The starting design is a 65-residue minibinder with three helices, and it lays the first of them along its target, a CGNR zinc finger domain-containing protein from a Candidatus Dormibacteraeota bacterium. All structures and binding outcomes here are computer predictions, not measurements.

The target sequence, possibly one domain of the full protein: MADDKAAPGRLALVQDFVNTAEWDEDRDDLATPEGLAAWLAGQGLPGERPDEDDVRRAVRLREAIRMLCVANNGGVLRDGDLDELNRAAESARLRPRFRSGGASELEPEAGGLEGALGRVVAAIHEAMAQGTWSRLKGCRNEACQYAFYDHTRNHAGAWCSMQSCGNREKARRFRSSRRDATPPET

The starting binder: DEYDLELALRRLRFAVAKLKQKGRSGLDKYKRFFASVRKDLERYEVSPELRKEFDEIFAEFEALQ

Co-folded model of the target and the binder:
Amino acid sequence: MADDKAAPGRLALVQDFVNTAEWDEDRDDLATPEGLAAWLAGQGLPGERPDEDDVRRAVRLREAIRMLCVANNGGVLRDGDLDELNRAAESARLRPRFRSGGASELEPEAGGLEGALGRVVAAIHEAMAQGTWSRLKGCRNEACQYAFYDHTRNHAGAWCSMQSCGNREKARRFRSSRRDATPPET
Amino acid sequence: DEYDLELALRRLRFAVAKLKQKGRSGLDKYKRFFASVRKDLERYEVSPELRKEFDEIFAEFEALQ
């Protein structure tokens, strides 16, 4: 029952984290301590009581990751965005964990919020190693920037939904083009 | 800190993009948001590049009115 724009495997965690905000709909699930607590409960941490500083840290990382996704779709990435990912990895104390069958992954030593955010960053690192990272994009529509996975064969998917954002953007450009060619006033 | 102000500028760009696509709904809220960010930029004496970026976003906002 996967959305045709849903990311595979653990990259879905990253997509879902970025999409805790849907700015077009004026929704931000992490904007309050209560919202962050609900998100942490969904991560298997139901007893956490985050404060406003925790909200600030979570939101900073989420928006840094959103910009990485936008950069996968032709946007500009800044050093500050990478610093936020690196800081989260350091705070989580990500360590390699080796398992039978030749499996390995990064796991946080930290618990709580730092650990939960660390698992998001670890999923990004894994996707980079697997070659799937570049397909997790922020929507090209600047009024949206929702994270989506580009399943297209040519890597050319640009919008989170053609029916919603793609068609709206094409209609906006068409109206602009017509405005530039507006008939003379009668 | 300066990164927090950069995030605020991203939210202002989003606001401008939304106004271009959906019209002027919520204009007073965005005016107050611009004013709040301008005040923070003055208080913290941030880089000239960040100030220029704000001025560019604000010019786009003004052009929608």

At one end of helix 1, binder D1 and D4 form salt bridges with target R56 and R60. Farther along, binder R11 and F14 rest against target W23. Helices 2 and 3 also reach the target, with binder K29 pairing with target D26 and binder E53 with target R78. Each variant mutates the binder and is compared with the best design so far, the incumbent.

What does R11Q+F14Q do, given that both old side chains lean on target W23 and F14 also meets target A143? Computed binding goes down. Q11 only grazes the tryptophan, while Q14 stays against it and hydrogen-bonds to target W23 and Q145. The bridge from binder K29 to target D26 disappears. The new hydrogen bonds may not repay the lost packing, though neither mutation can be blamed alone.

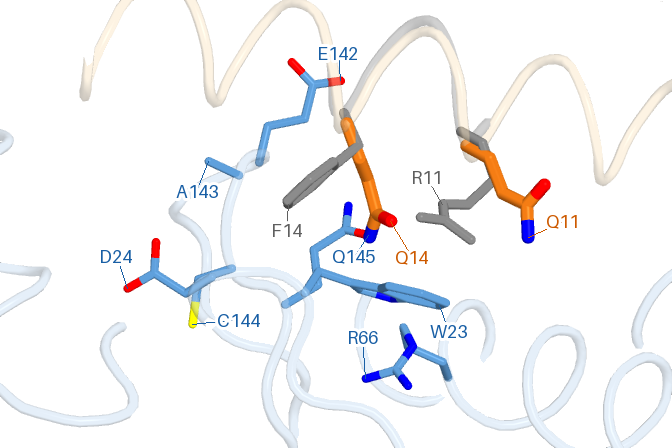
R11Q+F14Q near target W23, A143 and Q145, with old side chains in gray, new ones in orange and target residues in blue. The close-ups each come from a single predicted structure, whose polar contacts are dashed; the text follows the consensus of the predictions, so the two can differ.

Binder Y3 nestles among target R60, G80, D81 and E84, hydrogen-bonding to D81, while binder D4 bridges to target R56 and R60. How does Y3N+D4E fare? Predicted binding is far weaker, and the binder can no longer be placed reliably. Losing the broad tyrosine ring is a plausible cause, but the longer acid may contribute.

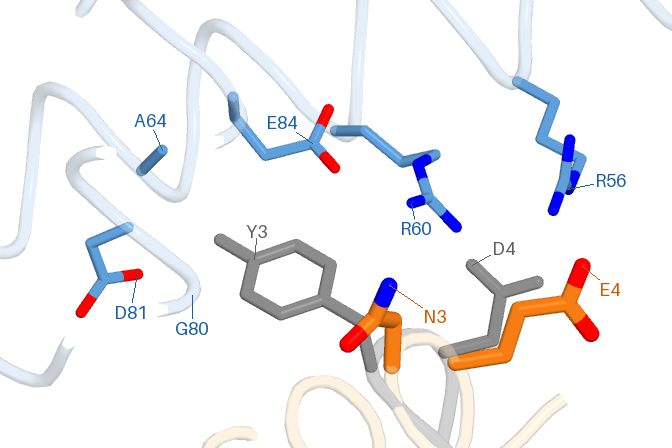
Y3N+D4E laid onto the earlier design's pose, near target R56, R60, D81 and E84.

What about E6L+R11Y, where E6 makes a salt bridge with target R78 and R11 lies against target W23? The modelled interface improves greatly, and this variant becomes the incumbent. L6 and Y11 pack against those same partners, and binder R13 no longer sits near the like charge of target R78. Leucine may suit the arginine's hydrocarbon stem, and tyrosine the tryptophan's flat ring, but their contributions cannot be separated.

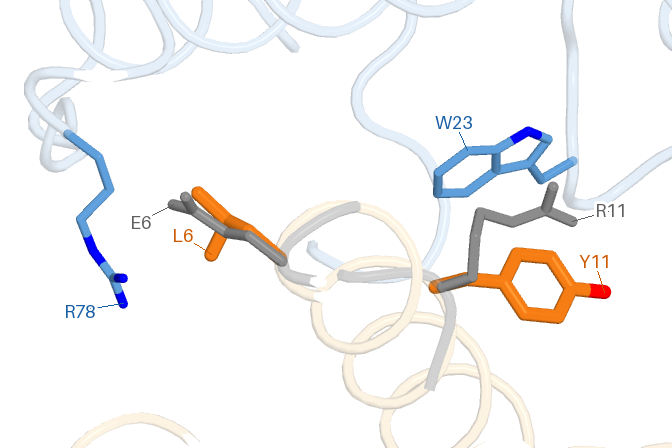
E6L+R11Y with target W23 and R78.

Binder F14 now touches target W23, D24 and A143, so what happens with F14H? Computed binding hardly moves, and the incumbent stays. H14 keeps its packing only with target W23 but adds a hydrogen bond to the backbone of target E142, while binder K22 gains a bridge to target E25. The polar gains may offset the reduced packing.

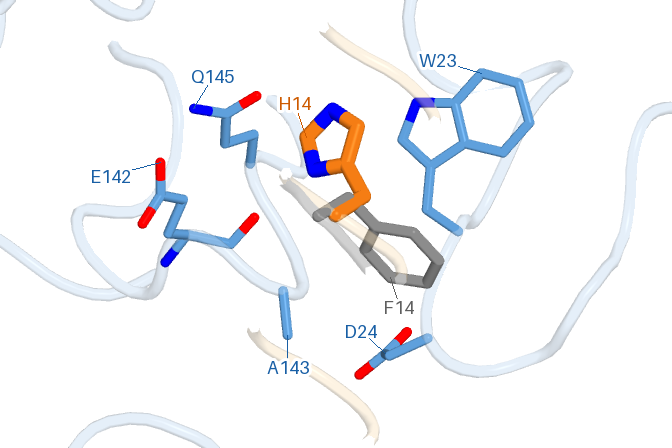
F14H among target W23, D24, E142 and A143.

Does G26L matter, at a loop glycine with no lasting target contact? It is predicted to be tolerated, without a gain that would carry it forward. L26 also stays clear of the target, which probably explains the indifference, although binder K18 picks up a salt bridge to target D24.

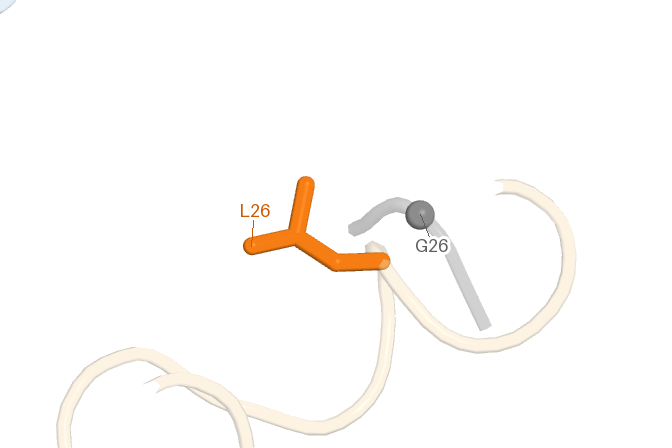
G26L, with no target residue close enough to draw.

What comes of F14H+P48E, which changes the ring beside target W23 and a helix 3 proline away from the interface? Predicted binding is about the same, so neither mutation is kept. H14 lies against target W23 and Q145, hydrogen-bonding to Q145 and the target's E142 backbone, and E48 finds no partner. Histidine again seems to trade some packing for polar contacts.

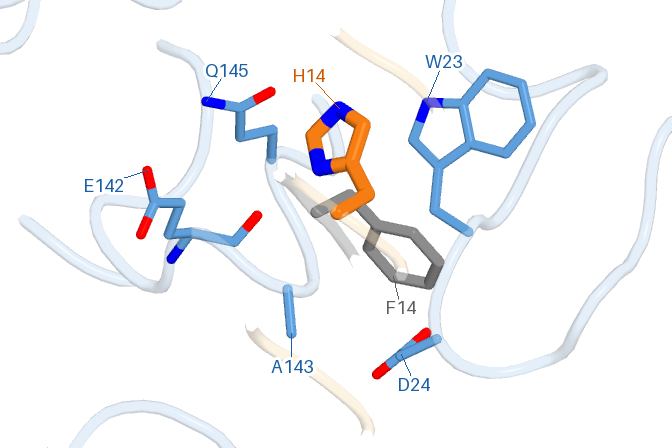
F14H with target W23, E142 and Q145.

In helix 2, binder K29 pairs with target D26. How does K29Y turn out? It is strongly disfavored by the calculation, which yields no dependable binding position. Tyrosine has no positive charge to offer the aspartate, suggesting that this salt bridge helps anchor the binder.

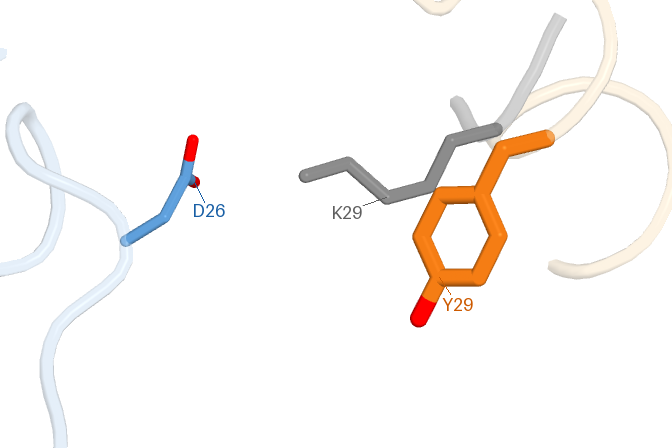
K29Y beside target D26.

And E53F, at the helix 3 glutamate that pairs with target R78? Computed binding goes down sharply. F53 rests on the arginine, but the salt bridge is gone, as are those from binder K22 and K29 to target D24 and D26. Packing apparently cannot replace the charge pair here.

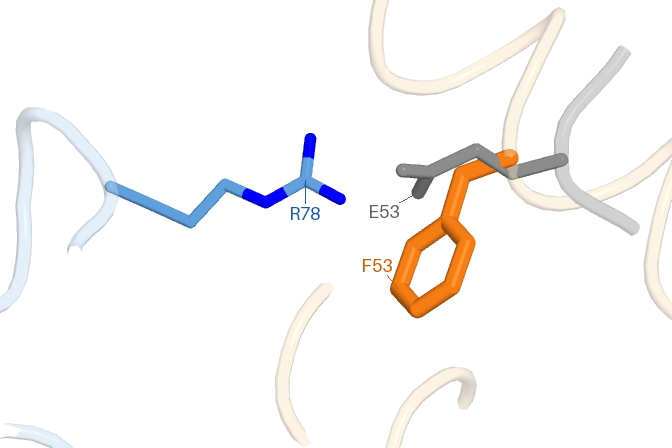
E53F beside target R78.

Binder K18 only brushes target D24 and A143, and binder S25, in a loop, has no regular partner. What does K18H+S25G do? The pair is predicted to be very damaging, leaving no trustworthy model of the complex. The sparse original contacts do not explain so large an effect.

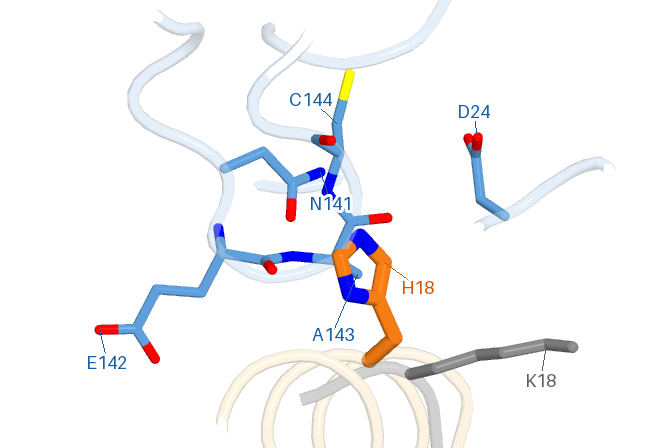
K18H laid onto the earlier design's pose, near target D24, E142 and A143.

How about D4E+E53W, which changes the acid facing target R56 and R60 and the one facing target R78? The modelled interface deteriorates badly. E4 bridges only to target R60, W53 lies against target R78, and binder K29 parts from target D26. As with E53F, the missing negative charge is a likely cause, though D4E may add to the cost.

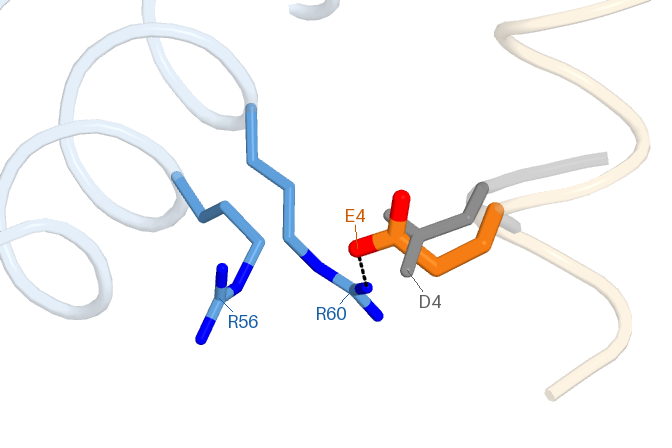
D4E with target R56 and R60.

What follows from D28E, at a helix 2 aspartate that makes no persistent contact with the target? Predicted binding is stronger, and D28E joins E6L+R11Y in the incumbent. E28 does not engage the target either, and binder R13 returns to the vicinity of target R78, a like charge. The contacts leave this gain unexplained, although glutamate generally suits helices better than aspartate and might steady the neighboring binder K29.

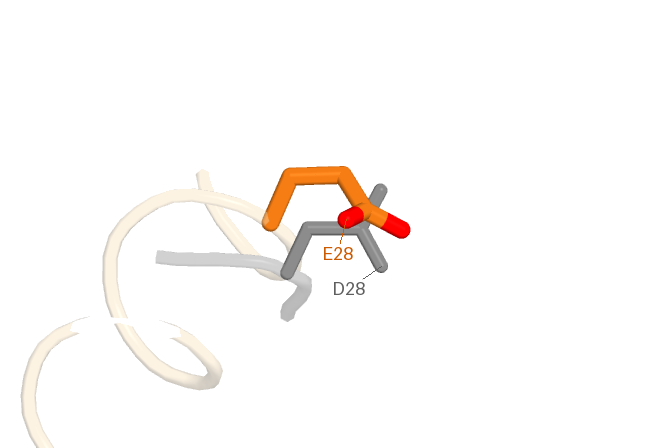
D28E, with no target residue within drawing range.

With E28 in place, how does F14H play out, where phenylalanine still meets target W23, D24 and A143? This time computed binding goes down. H14 sits against target W23 and Q145 and hydrogen-bonds to the latter, but lacks the earlier bond to the target's E142 backbone. Histidine may match phenylalanine only when its polar contacts line up well.

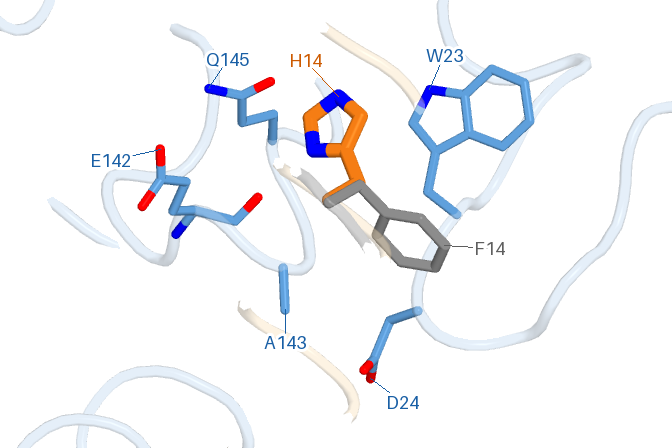
F14H near target W23, D24, A143 and Q145.

Binder L9 just skims target R78, so what is the effect of L9V? The mutation is disfavored by the calculation. The shorter valine loses even that light touch, and its branching close to the backbone may also make helix 1 less stable.

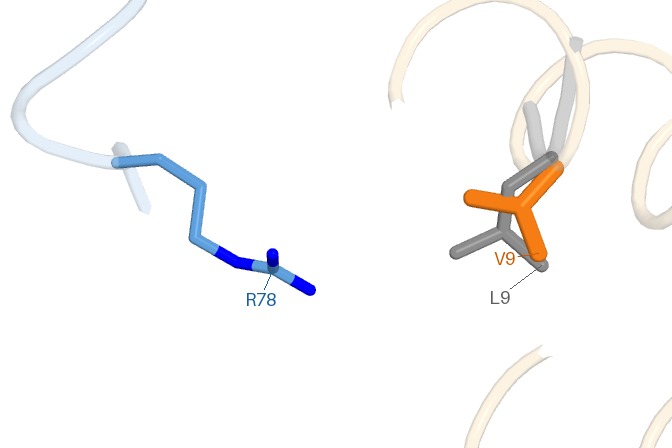
L9V near target R78.

What does K20R change, at a helix 1 lysine with no consistent target partner? Predicted binding holds level, and the incumbent remains. R20 likewise stays out of the interface and keeps the positive charge, so there is presumably little for the target to sense.

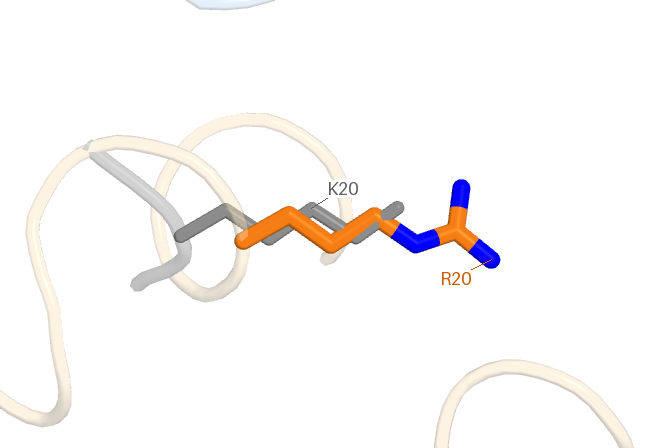
K20R, with no target residue near enough to show.

What about S25G alone, at the loop serine that lies off the interface? The modelled interface deteriorates. G25 has no stable contact either, so the cause may be indirect, such as a floppier loop. This could account for part of the larger loss with K18H+S25G.

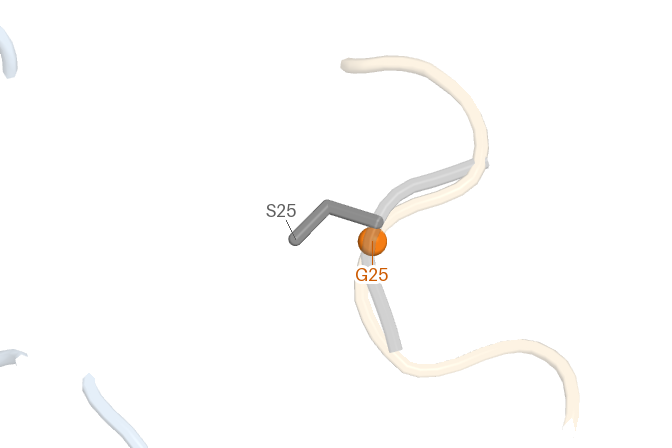
S25G, with the old binder laid onto the new pose and no target residue close enough to draw.

Binder Y11 rests on target W23, and binder E53 bridges to target R78. Where does Y11L+E53R lead? Predicted binding is much weaker, with no convincing placement of the binder. The variant removes an aromatic partner for the tryptophan and puts a positive charge opposite the arginine, and either could be responsible.

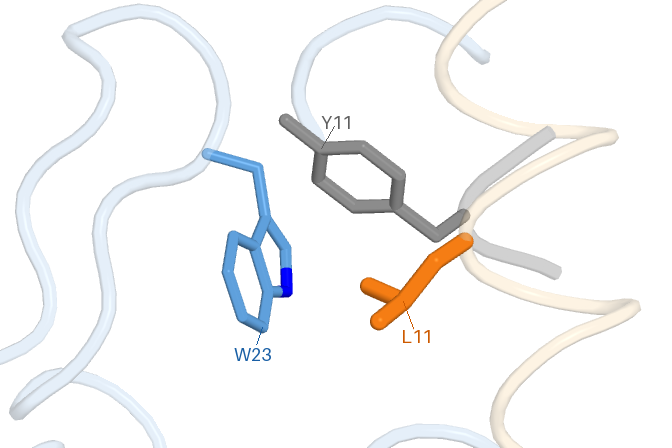
Y11L beside target W23.

How does F14H+K18H fare, when F14 lies against target W23, D24 and A143, and K18 lightly touches the last two? It is predicted to be damaging. H14 packs with target W23 and A143 and hydrogen-bonds to the latter's backbone, while H18 remains as marginal as the lysine. F14H alone also loses to this incumbent, so K18H need not be the cause.

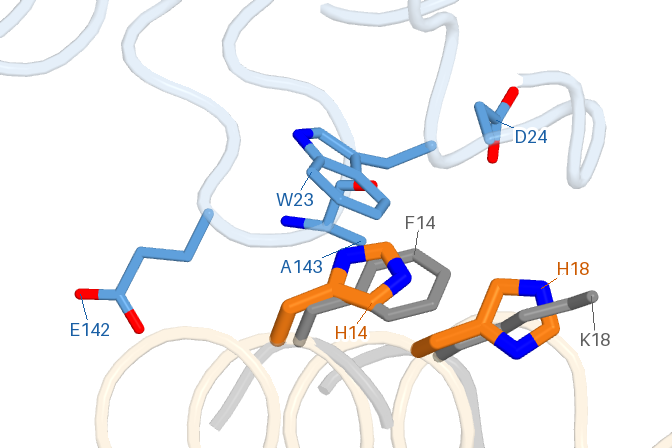
F14H+K18H with target W23, D24, E142 and A143.

The best design overall is therefore E6L+R11Y+D28E, with a confidently modelled interface and far stronger predicted binding than the start.

Its sequence: DEYDLLLALRYLRFAVAKLKQKGRSGLEKYKRFFASVRKDLERYEVSPELRKEFDEIFAEFEALQ

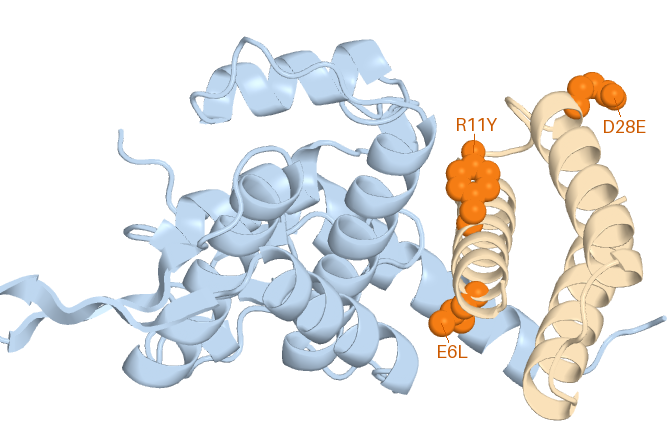
The whole final complex, with the target in pale blue, the binder in pale orange and the side chains of E6L+R11Y+D28E as orange spheres.

For this target, the predictions favor a helix of packing side chains held in place by complementary charges. Binder Y11 and F14 offer aromatic rings to target W23, and binder L6 offers a nonpolar surface to target R78, although L6 and Y11 earn their credit only as a pair. Histidine at binder position 14 at best breaks even. At the start of the helix, the favored design keeps binder Y3 against target D81 and its neighbors, with binder D1 and D4 facing target R56 and R60. That evidence is looser, since D1 is never varied and Y3 and D4 never change alone.

Beyond helix 1, the calculation favors a positive side chain at binder position 29 for target D26 and a negative one at binder position 53 for target R78. Trading either for an aromatic ring is predicted to be very damaging. Binder positions with little or no contact matter too: the predictions prefer glutamate to aspartate at 28, and argue against valine at 9 and glycine at 25, perhaps because these residues affect how well the binder holds its shape.